Varying a minibinder against a phage capsid protein

The target is a phage major capsid protein from the FCB group, or possibly one domain of it: MKSALEIAMEKTAGGQEGGALTDEQKSAIGELEKEYQAKIAEQEIMVESKIKGLAAQAAGPEFNEAVQVMRQQLVEERNRLESKKAKNIQAIRDGT

The starting design is an 86-residue minibinder: GLDELERQIDALEPRASTPSMRYAVRVQRRFLRRLREARRALARARRRGGSSGAEVRRIARRVRGALNILETMIESQAERIRRAAQ

Here is the predicted structure of the unmutated complex.
């Protein structure tokens, strides 16, 4: 039974580039996936921790507006990290 | 102070390349304006002498809280701009 990672790698490898991925390329891609999942989780935890810290000191419309800004910025940072991950994975695929 | 925070906002604004970053600049400037108004109110309350200590403390807490929020937003914006440039 194939793992979710193996299925995802097979989907992303198909139709784009000729040739199969080497075991070294598959391993490097797996490590990149783990690395970027950790980066995203760290950003999520950090932003929510900042929001909780501010909630202890302030409340009201100004706090709510600041939270909206911070959460919007977190969405953009997640998107940026996903894009960088995709580029780095593609570079690994192309490096052979 | 508030003038230093305004200088930081001014320095970051040309580099706010996304709609979310530009929205954050508008929010930061609104906070800064309200902070200046609140500091003026605090100064007036202190000069009157007859204002209750509770009123002065309440205004001071609002100023401190809003200042912390503004500083946090500016730091977060600077971090995001730096990461986007890398």
């Amino acid at each position: 039974m194939k793992s979710a990672l193996e299925i995802a790698m097979e989907k992303t490898a198909g139709g784009q580039e000729g040739g199969a991925l080497t075991d070294e390329q598959k391993s490097a891609i797996g490590e990149l996936e783990k690395e970027y999942q950790a980066k995203i989780a760290e950003q999520e935890i950090m932003v929510e921790s900042k929001i909780k810290g501010l909630a202890a000191q302030a409340a009201g419309p100004e706090f709510n507006e600041a939270v909206q800004v911070m959460r919007q910025q977190l969405v953009e940072e997640r998107n940026r990290l996903e894009s960088k991950k995709a580029k780095n994975i593609q570079a690994i695929r192309d490096g052979t | 102070g508030l003038d230093e925070l305004e200088r930081q906002i001014d320095a970051l604004e040309p580099r706010a390349s996304t709609p979310s970053m530009r929205y954050a600049v508008r929010v930061q400037r609104r906070f800064l304006r309200r902070l200046r108004e609140a500091r003026r109110a605090l100064a007036r309350a202190r000069r009157r002498g007859g204002s209750s200590g509770a009123e002065v403390r309440r205004i001071a807490r609002r100023v401190r809280g809003a200042l912390n929020i503004l500083e946090t937003m500016i730091e977060s914006q600077a971090e995001r701009i730096r990461r986007a440039a890398q």

The site on the target is almost entirely helical. It combines nonpolar residues, including Leu54, Ala58, Ala66, Val69 and Met70, with the acidic Glu62, Glu65, Glu76 and Glu77, the basic Lys50 and Arg80, and several glutamines. All structures and outcomes described here are computed, with nothing measured in an experiment. Each candidate makes one mutation in the template, meaning the best binder design so far.

What happens with Phe31Asp, in the binder's second helix? The starting design cannot be placed reliably on the target, so the partners of Phe31 are unknown. Predicted binding is weaker, and the mutation is dropped. The candidate's placement is also uncertain, though trading an aromatic ring for a negative charge may suit this acidic site poorly.

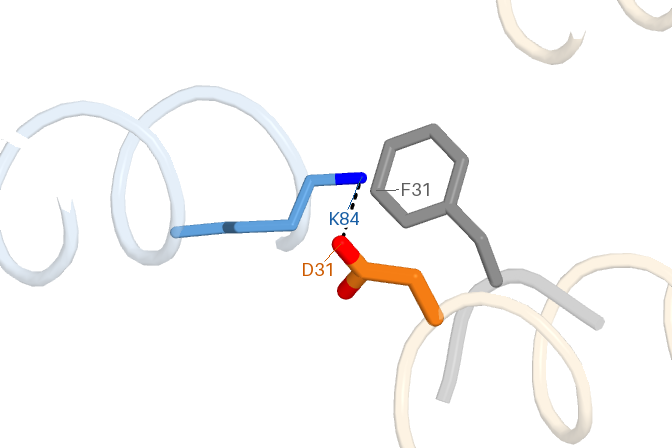
Phe31Asp near target Lys84, with the old binder laid onto the new pose, the old side chain in gray, the new one in orange and the target's residues in blue. Each close-up shows one of several predicted models, with close polar atoms joined by dashes; the text counts only contacts that most of the models share.

How does Ala24Leu fare? Ala24 is a small residue in the same helix, again without assignable contacts. The change is predicted to be harmful, so alanine stays. No dependable pose emerges to explain this, but the position may have little room for a larger side chain.

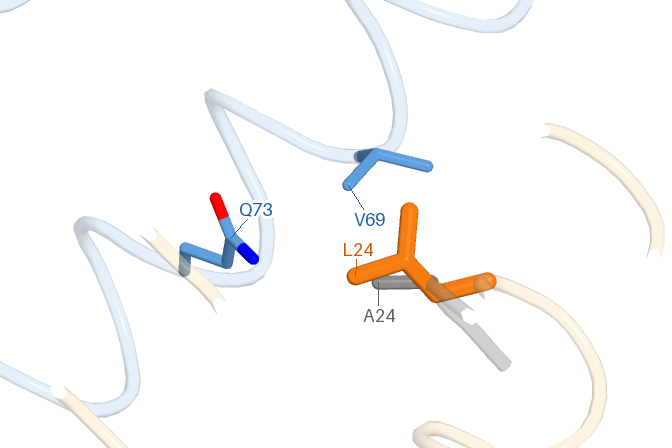
Ala24Leu, with target Val69 and Gln73.

Does removing a charge through Arg30Met matter? What Arg30 touches from the second helix is likewise unsettled. The mutation is predicted to be neutral and is not kept. The binder's position remains unclear, so this says little about what the arginine could do in a settled interface.

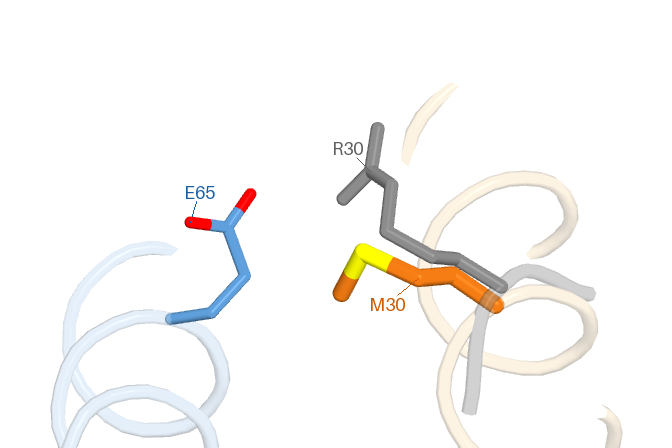
Arg30Met, with target Glu65.

What about Val27Ile, which adds one carbon to another second-helix residue whose partners are uncertain? Predicted binding is about the same, and the template is unchanged. There are still no trustworthy contacts, but a similar result is plausible for two branched, nonpolar side chains.

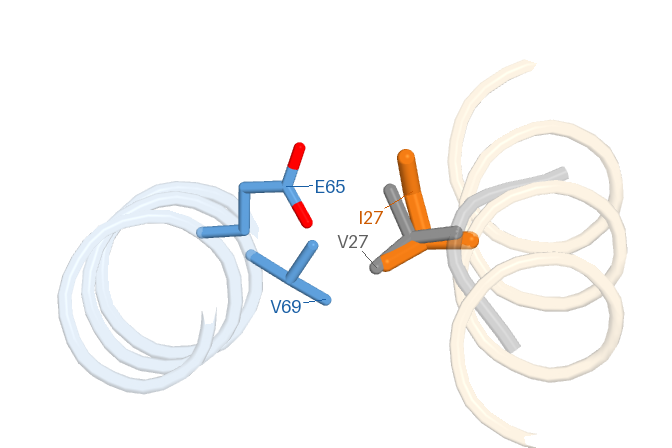
Val27Ile, with target Glu65 and Val69.

How does the third helix respond to Ile69Asn? Binder Ile69 has no established contacts in this template. The candidate is a poorer predicted binder and is set aside. It has no reliable pose either, so the loss of useful hydrophobic surface is only a possible reason.

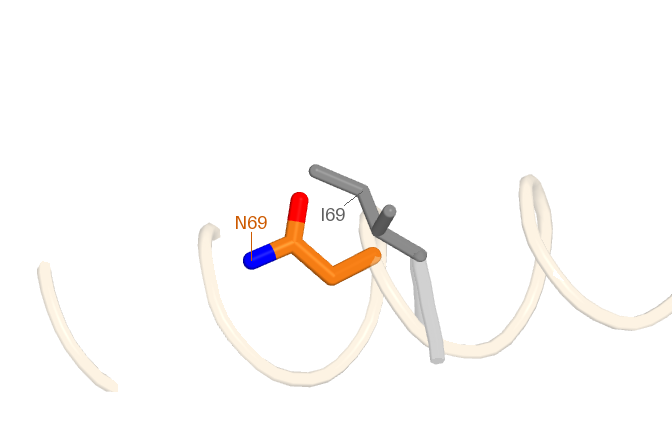
Ile69Asn, with the old binder laid onto the new pose and no target residue near enough to draw.

What does Met73Leu do? Met73 also lies in the third helix, with its partners undetermined. The modelled interaction gets stronger, and this candidate becomes the template. The binder now takes a well-defined position, with Leu73 resting against target Ala66 and Val69. Leucine is shorter and less flexible than methionine, and it probably fits this nonpolar patch more snugly.

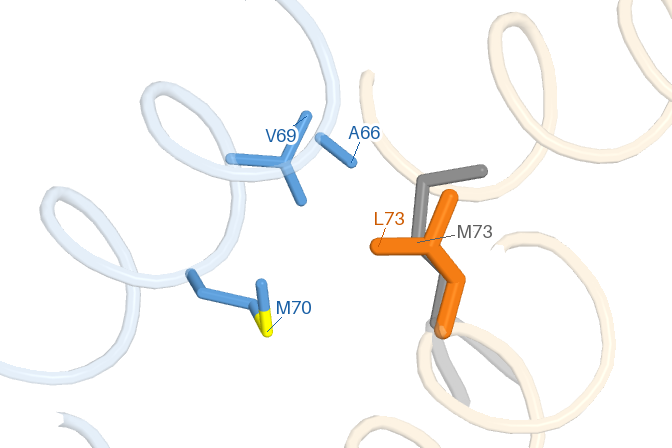
Met73Leu, with target Ala66, Val69 and Met70.

Does the larger ring of Tyr23Trp make a difference? In the second helix, Tyr23 hydrogen bonds to target Glu65 and lies against Val69. Predicted binding hardly changes, and tyrosine stays. Tryptophan gives up the hydrogen bond but touches target Gln68, Val69 and Gln72, while binder Thr72 gains contact with target Met70. The extra packing may simply offset the lost bond.

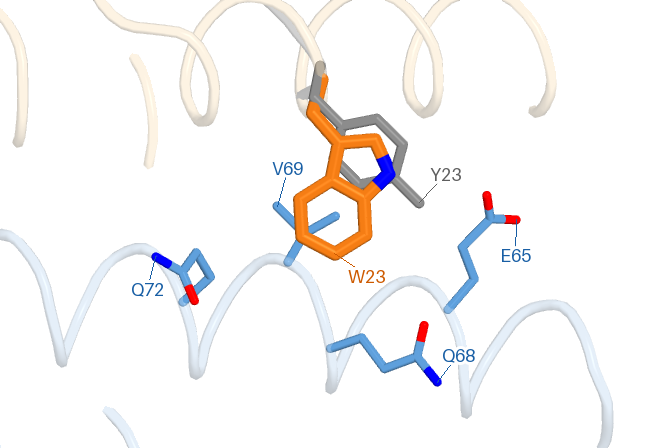
Tyr23Trp, with target Glu65, Gln68, Val69 and Gln72.

What is the effect of Ile69His? In the current template, binder Ile69 nestles among target Leu54, Ala58, Glu62 and Phe63. Predicted binding is far weaker, so isoleucine is retained. With histidine, the binder no longer has a defined pose. Both histidine and asparagine are more polar than isoleucine, which suggests that this largely greasy surface calls for a hydrophobic partner.

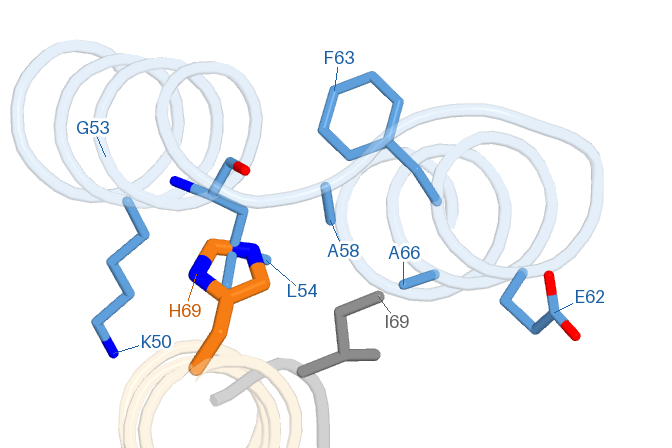
Ile69His laid onto the template's pose, with nearby target residues including Leu54, Ala58, Glu62 and Phe63.

How does a positive charge fare in Ala24Lys? Ala24 only grazes target Val69 and Gln73. The mutation is predicted to be strongly deleterious and is discarded. The placement becomes unreliable again, leaving no new contacts to read. Since nonpolar leucine also did worse here, size is the likely shared problem, perhaps compounded by burying lysine's charge.

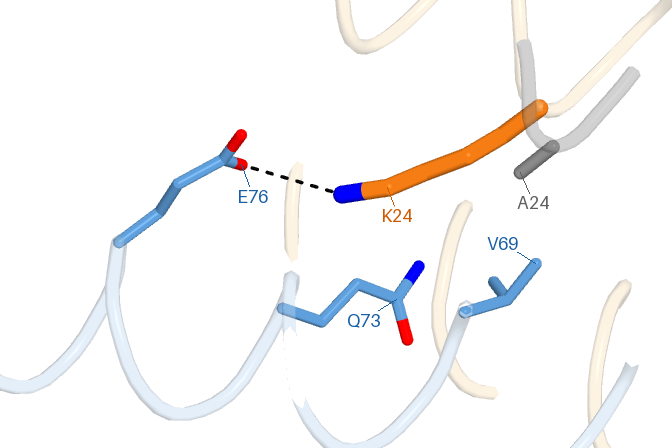
Ala24Lys, with target Val69, Gln73 and Glu76.

What follows from Ala66Leu? The binder's Ala66, in the third helix, makes no consistent contact with the target. This candidate is a better predicted binder and takes over as the template. Leu66 itself just brushes target Glu62. Elsewhere, binder Arg34 gains a salt bridge to target Glu65 and binder Thr72 meets target Met70, while binder Tyr23 loses its contacts and Ile69 leaves target Ala58. The benefit may therefore be indirect, arising from a shift in how the helices sit.

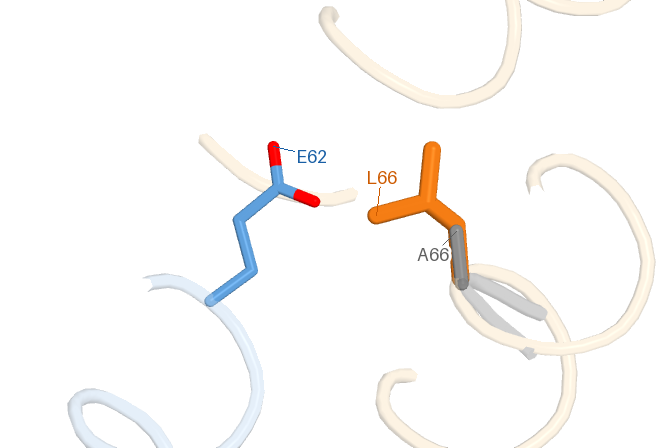
Ala66Leu, with target Glu62.

Does the kind of positive charge matter, as in Arg34Lys? From the second helix, Arg34 leans on target Glu62 and forms salt bridges with both Glu62 and Glu65. The modelled interaction gets weaker, so arginine stays. Lysine holds on to Glu62 but loses Glu65, and binder Thr72 and Ser76 lose contact with target Lys50, despite some new packing elsewhere. Arginine's broad guanidinium group is probably better at spanning the two carboxylates.

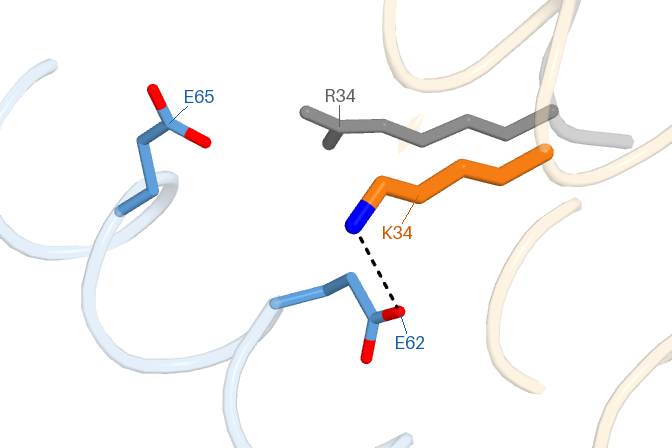
Arg34Lys, with target Glu62 and Glu65.

What comes of Asn68Ala? Asn68, in the third helix, hydrogen bonds to target Gln57. The change is predicted to be beneficial and joins the template. Alanine sits against Gln57 instead, and its neighbors Leu66 and Ile69 gain packing around target Glu62, with Ile69 also regaining Ala58. Binder Arg34 loses target Glu62, and Leu73 loses target Ala66. An exposed hydrogen bond competes with water, so a small, helix-favoring residue that lets its neighbors approach may be worth more.

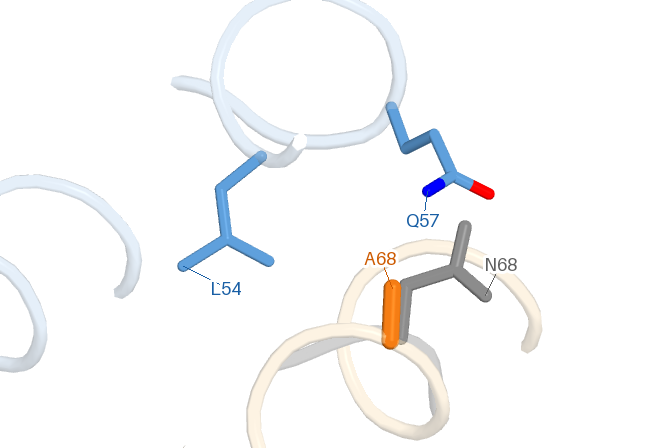
Asn68Ala, with target Leu54 and Gln57.

How does Arg83Trp play out near the end of the third helix? Arg83 lies against target Gln43 and Glu77, with a hydrogen bond to the first and a salt bridge to the second, but it is also near the like charge of target Arg80. The swap is predicted to be neutral and is not adopted. Tryptophan contacts target Gln43, Met46 and Glu77 and has a backbone hydrogen bond with target Arg80. Binder Tyr23 regains its contacts as Arg34 loses its bridge to target Glu65. New packing and reduced repulsion seem to balance the lost salt bridges.

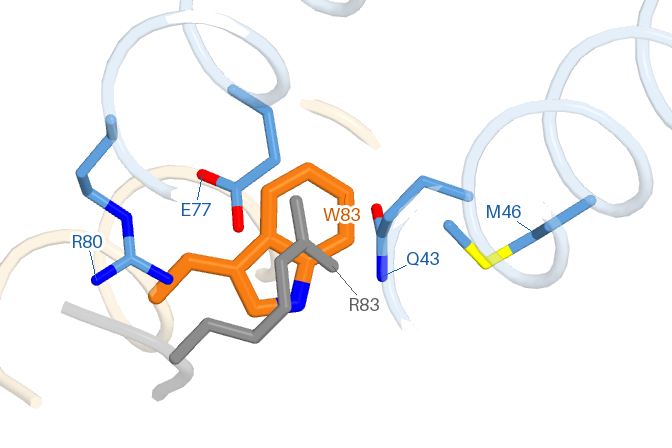
Arg83Trp, with target Gln43, Met46, Glu77 and Arg80.

Does the shorter acid of Glu79Asp change anything? Glu79, in the third helix, forms a salt bridge with target Lys50. Predicted binding stays level, and the template keeps glutamate. Aspartate makes the same bridge, presumably because the flexible lysine can reach either acid.

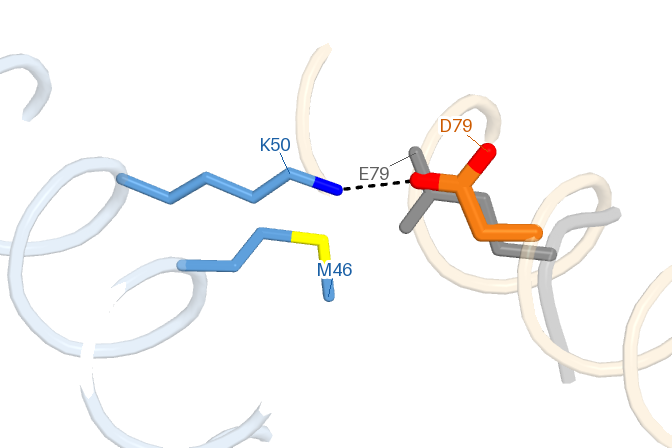
Glu79Asp, with target Met46 and Lys50.

What does Ser20Val bring to the start of the second helix? Ser20 hydrogen bonds to target Glu76. The mutation is predicted to be helpful and is carried forward. Valine fits against target Gln72, Gln73 and Glu76, while binder Thr18 takes over the hydrogen bond and Tyr23 returns to target Val69. Binder Ser76 and Glu79 let go of target Lys50, and Leu66 eases off target Glu62. Polar side chains have nonpolar stems, and covering these while Glu76 keeps a partner probably outweighs the losses.

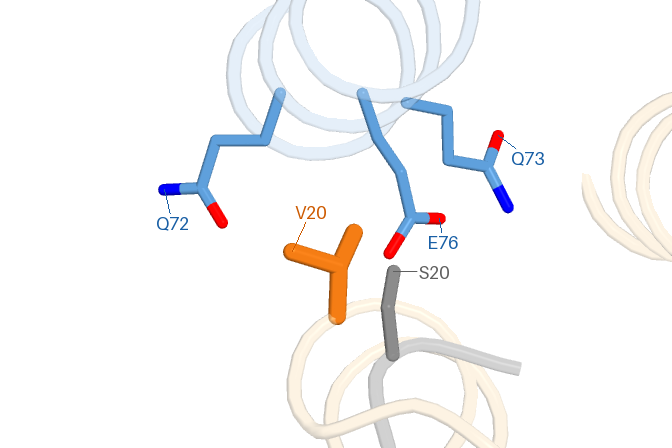
Ser20Val, with target Gln72, Gln73 and Glu76.

How does Thr18Tyr fare in the loop before that helix? Thr18 both touches target Glu76 and hydrogen bonds to it. The modelled interaction is about as strong as before, so threonine remains. Tyrosine keeps the contact but not the bond. Hydrogen bonds appear from binder Val20 to target Glu76, through the backbone, and from binder Tyr23 to target Glu65, while Arg34 loses its bridge to Glu65. These shifts appear to cancel out.

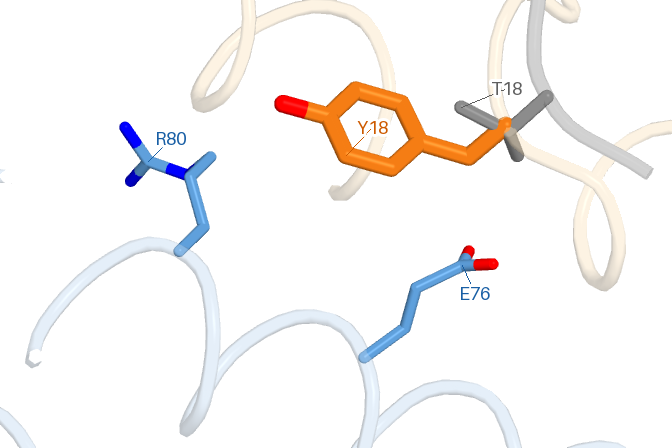
Thr18Tyr, with target Glu76 and Arg80.

The best design of the series carries Ser20Val, Ala66Leu, Asn68Ala and Met73Leu. It is a far better predicted binder than the starting design, and its interface is modelled with confidence.

Its sequence is: GLDELERQIDALEPRASTPVMRYAVRVQRRFLRRLREARRALARARRRGGSSGAEVRRIARRVRGLLAILETLIESQAERIRRAAQ

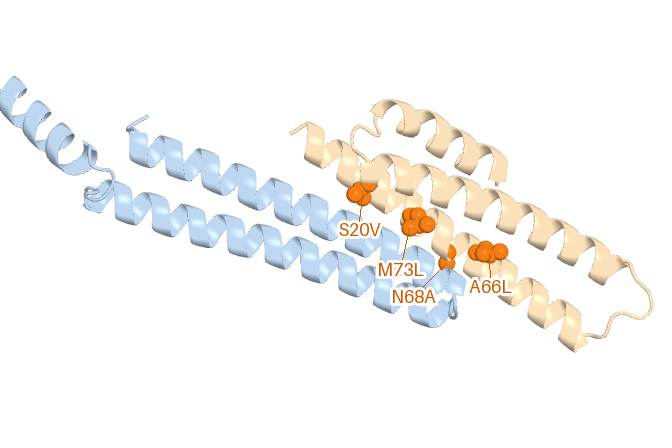
The whole final complex, with the target in pale blue, the binder in pale orange and the side chains that differ from the start as orange spheres.

Against this target, the predictions favor a nonpolar center on the binder's third helix. Ile69 covers target Leu54, Ala58 and Ala66, Leu73 meets target Ala66 and Val69, and Thr72 reaches target Leu54 and Met70. Beside them, alanine is preferred to asparagine at binder position 68, and leucine to alanine at 66. The second helix adds packing through Val20, Tyr23, Val27 and Phe31, with a small residue favored at 24.

Around that center, the favored design answers the target's glutamates with arginines. Binder Arg34 spans target Glu62 and Glu65, supported by binder Arg30 and Arg62, while binder Arg80 and Arg83 pair with target Glu77. Binder Glu75 meets target Lys50, and binder Thr18 hydrogen bonds to target Glu76. Positions 18, 23, 79 and 83 tolerate the alternatives tried. The changes to avoid, by these predictions, are polar residues at binder position 69, bulky ones at 24, aspartate at 31 and lysine in place of arginine at 34.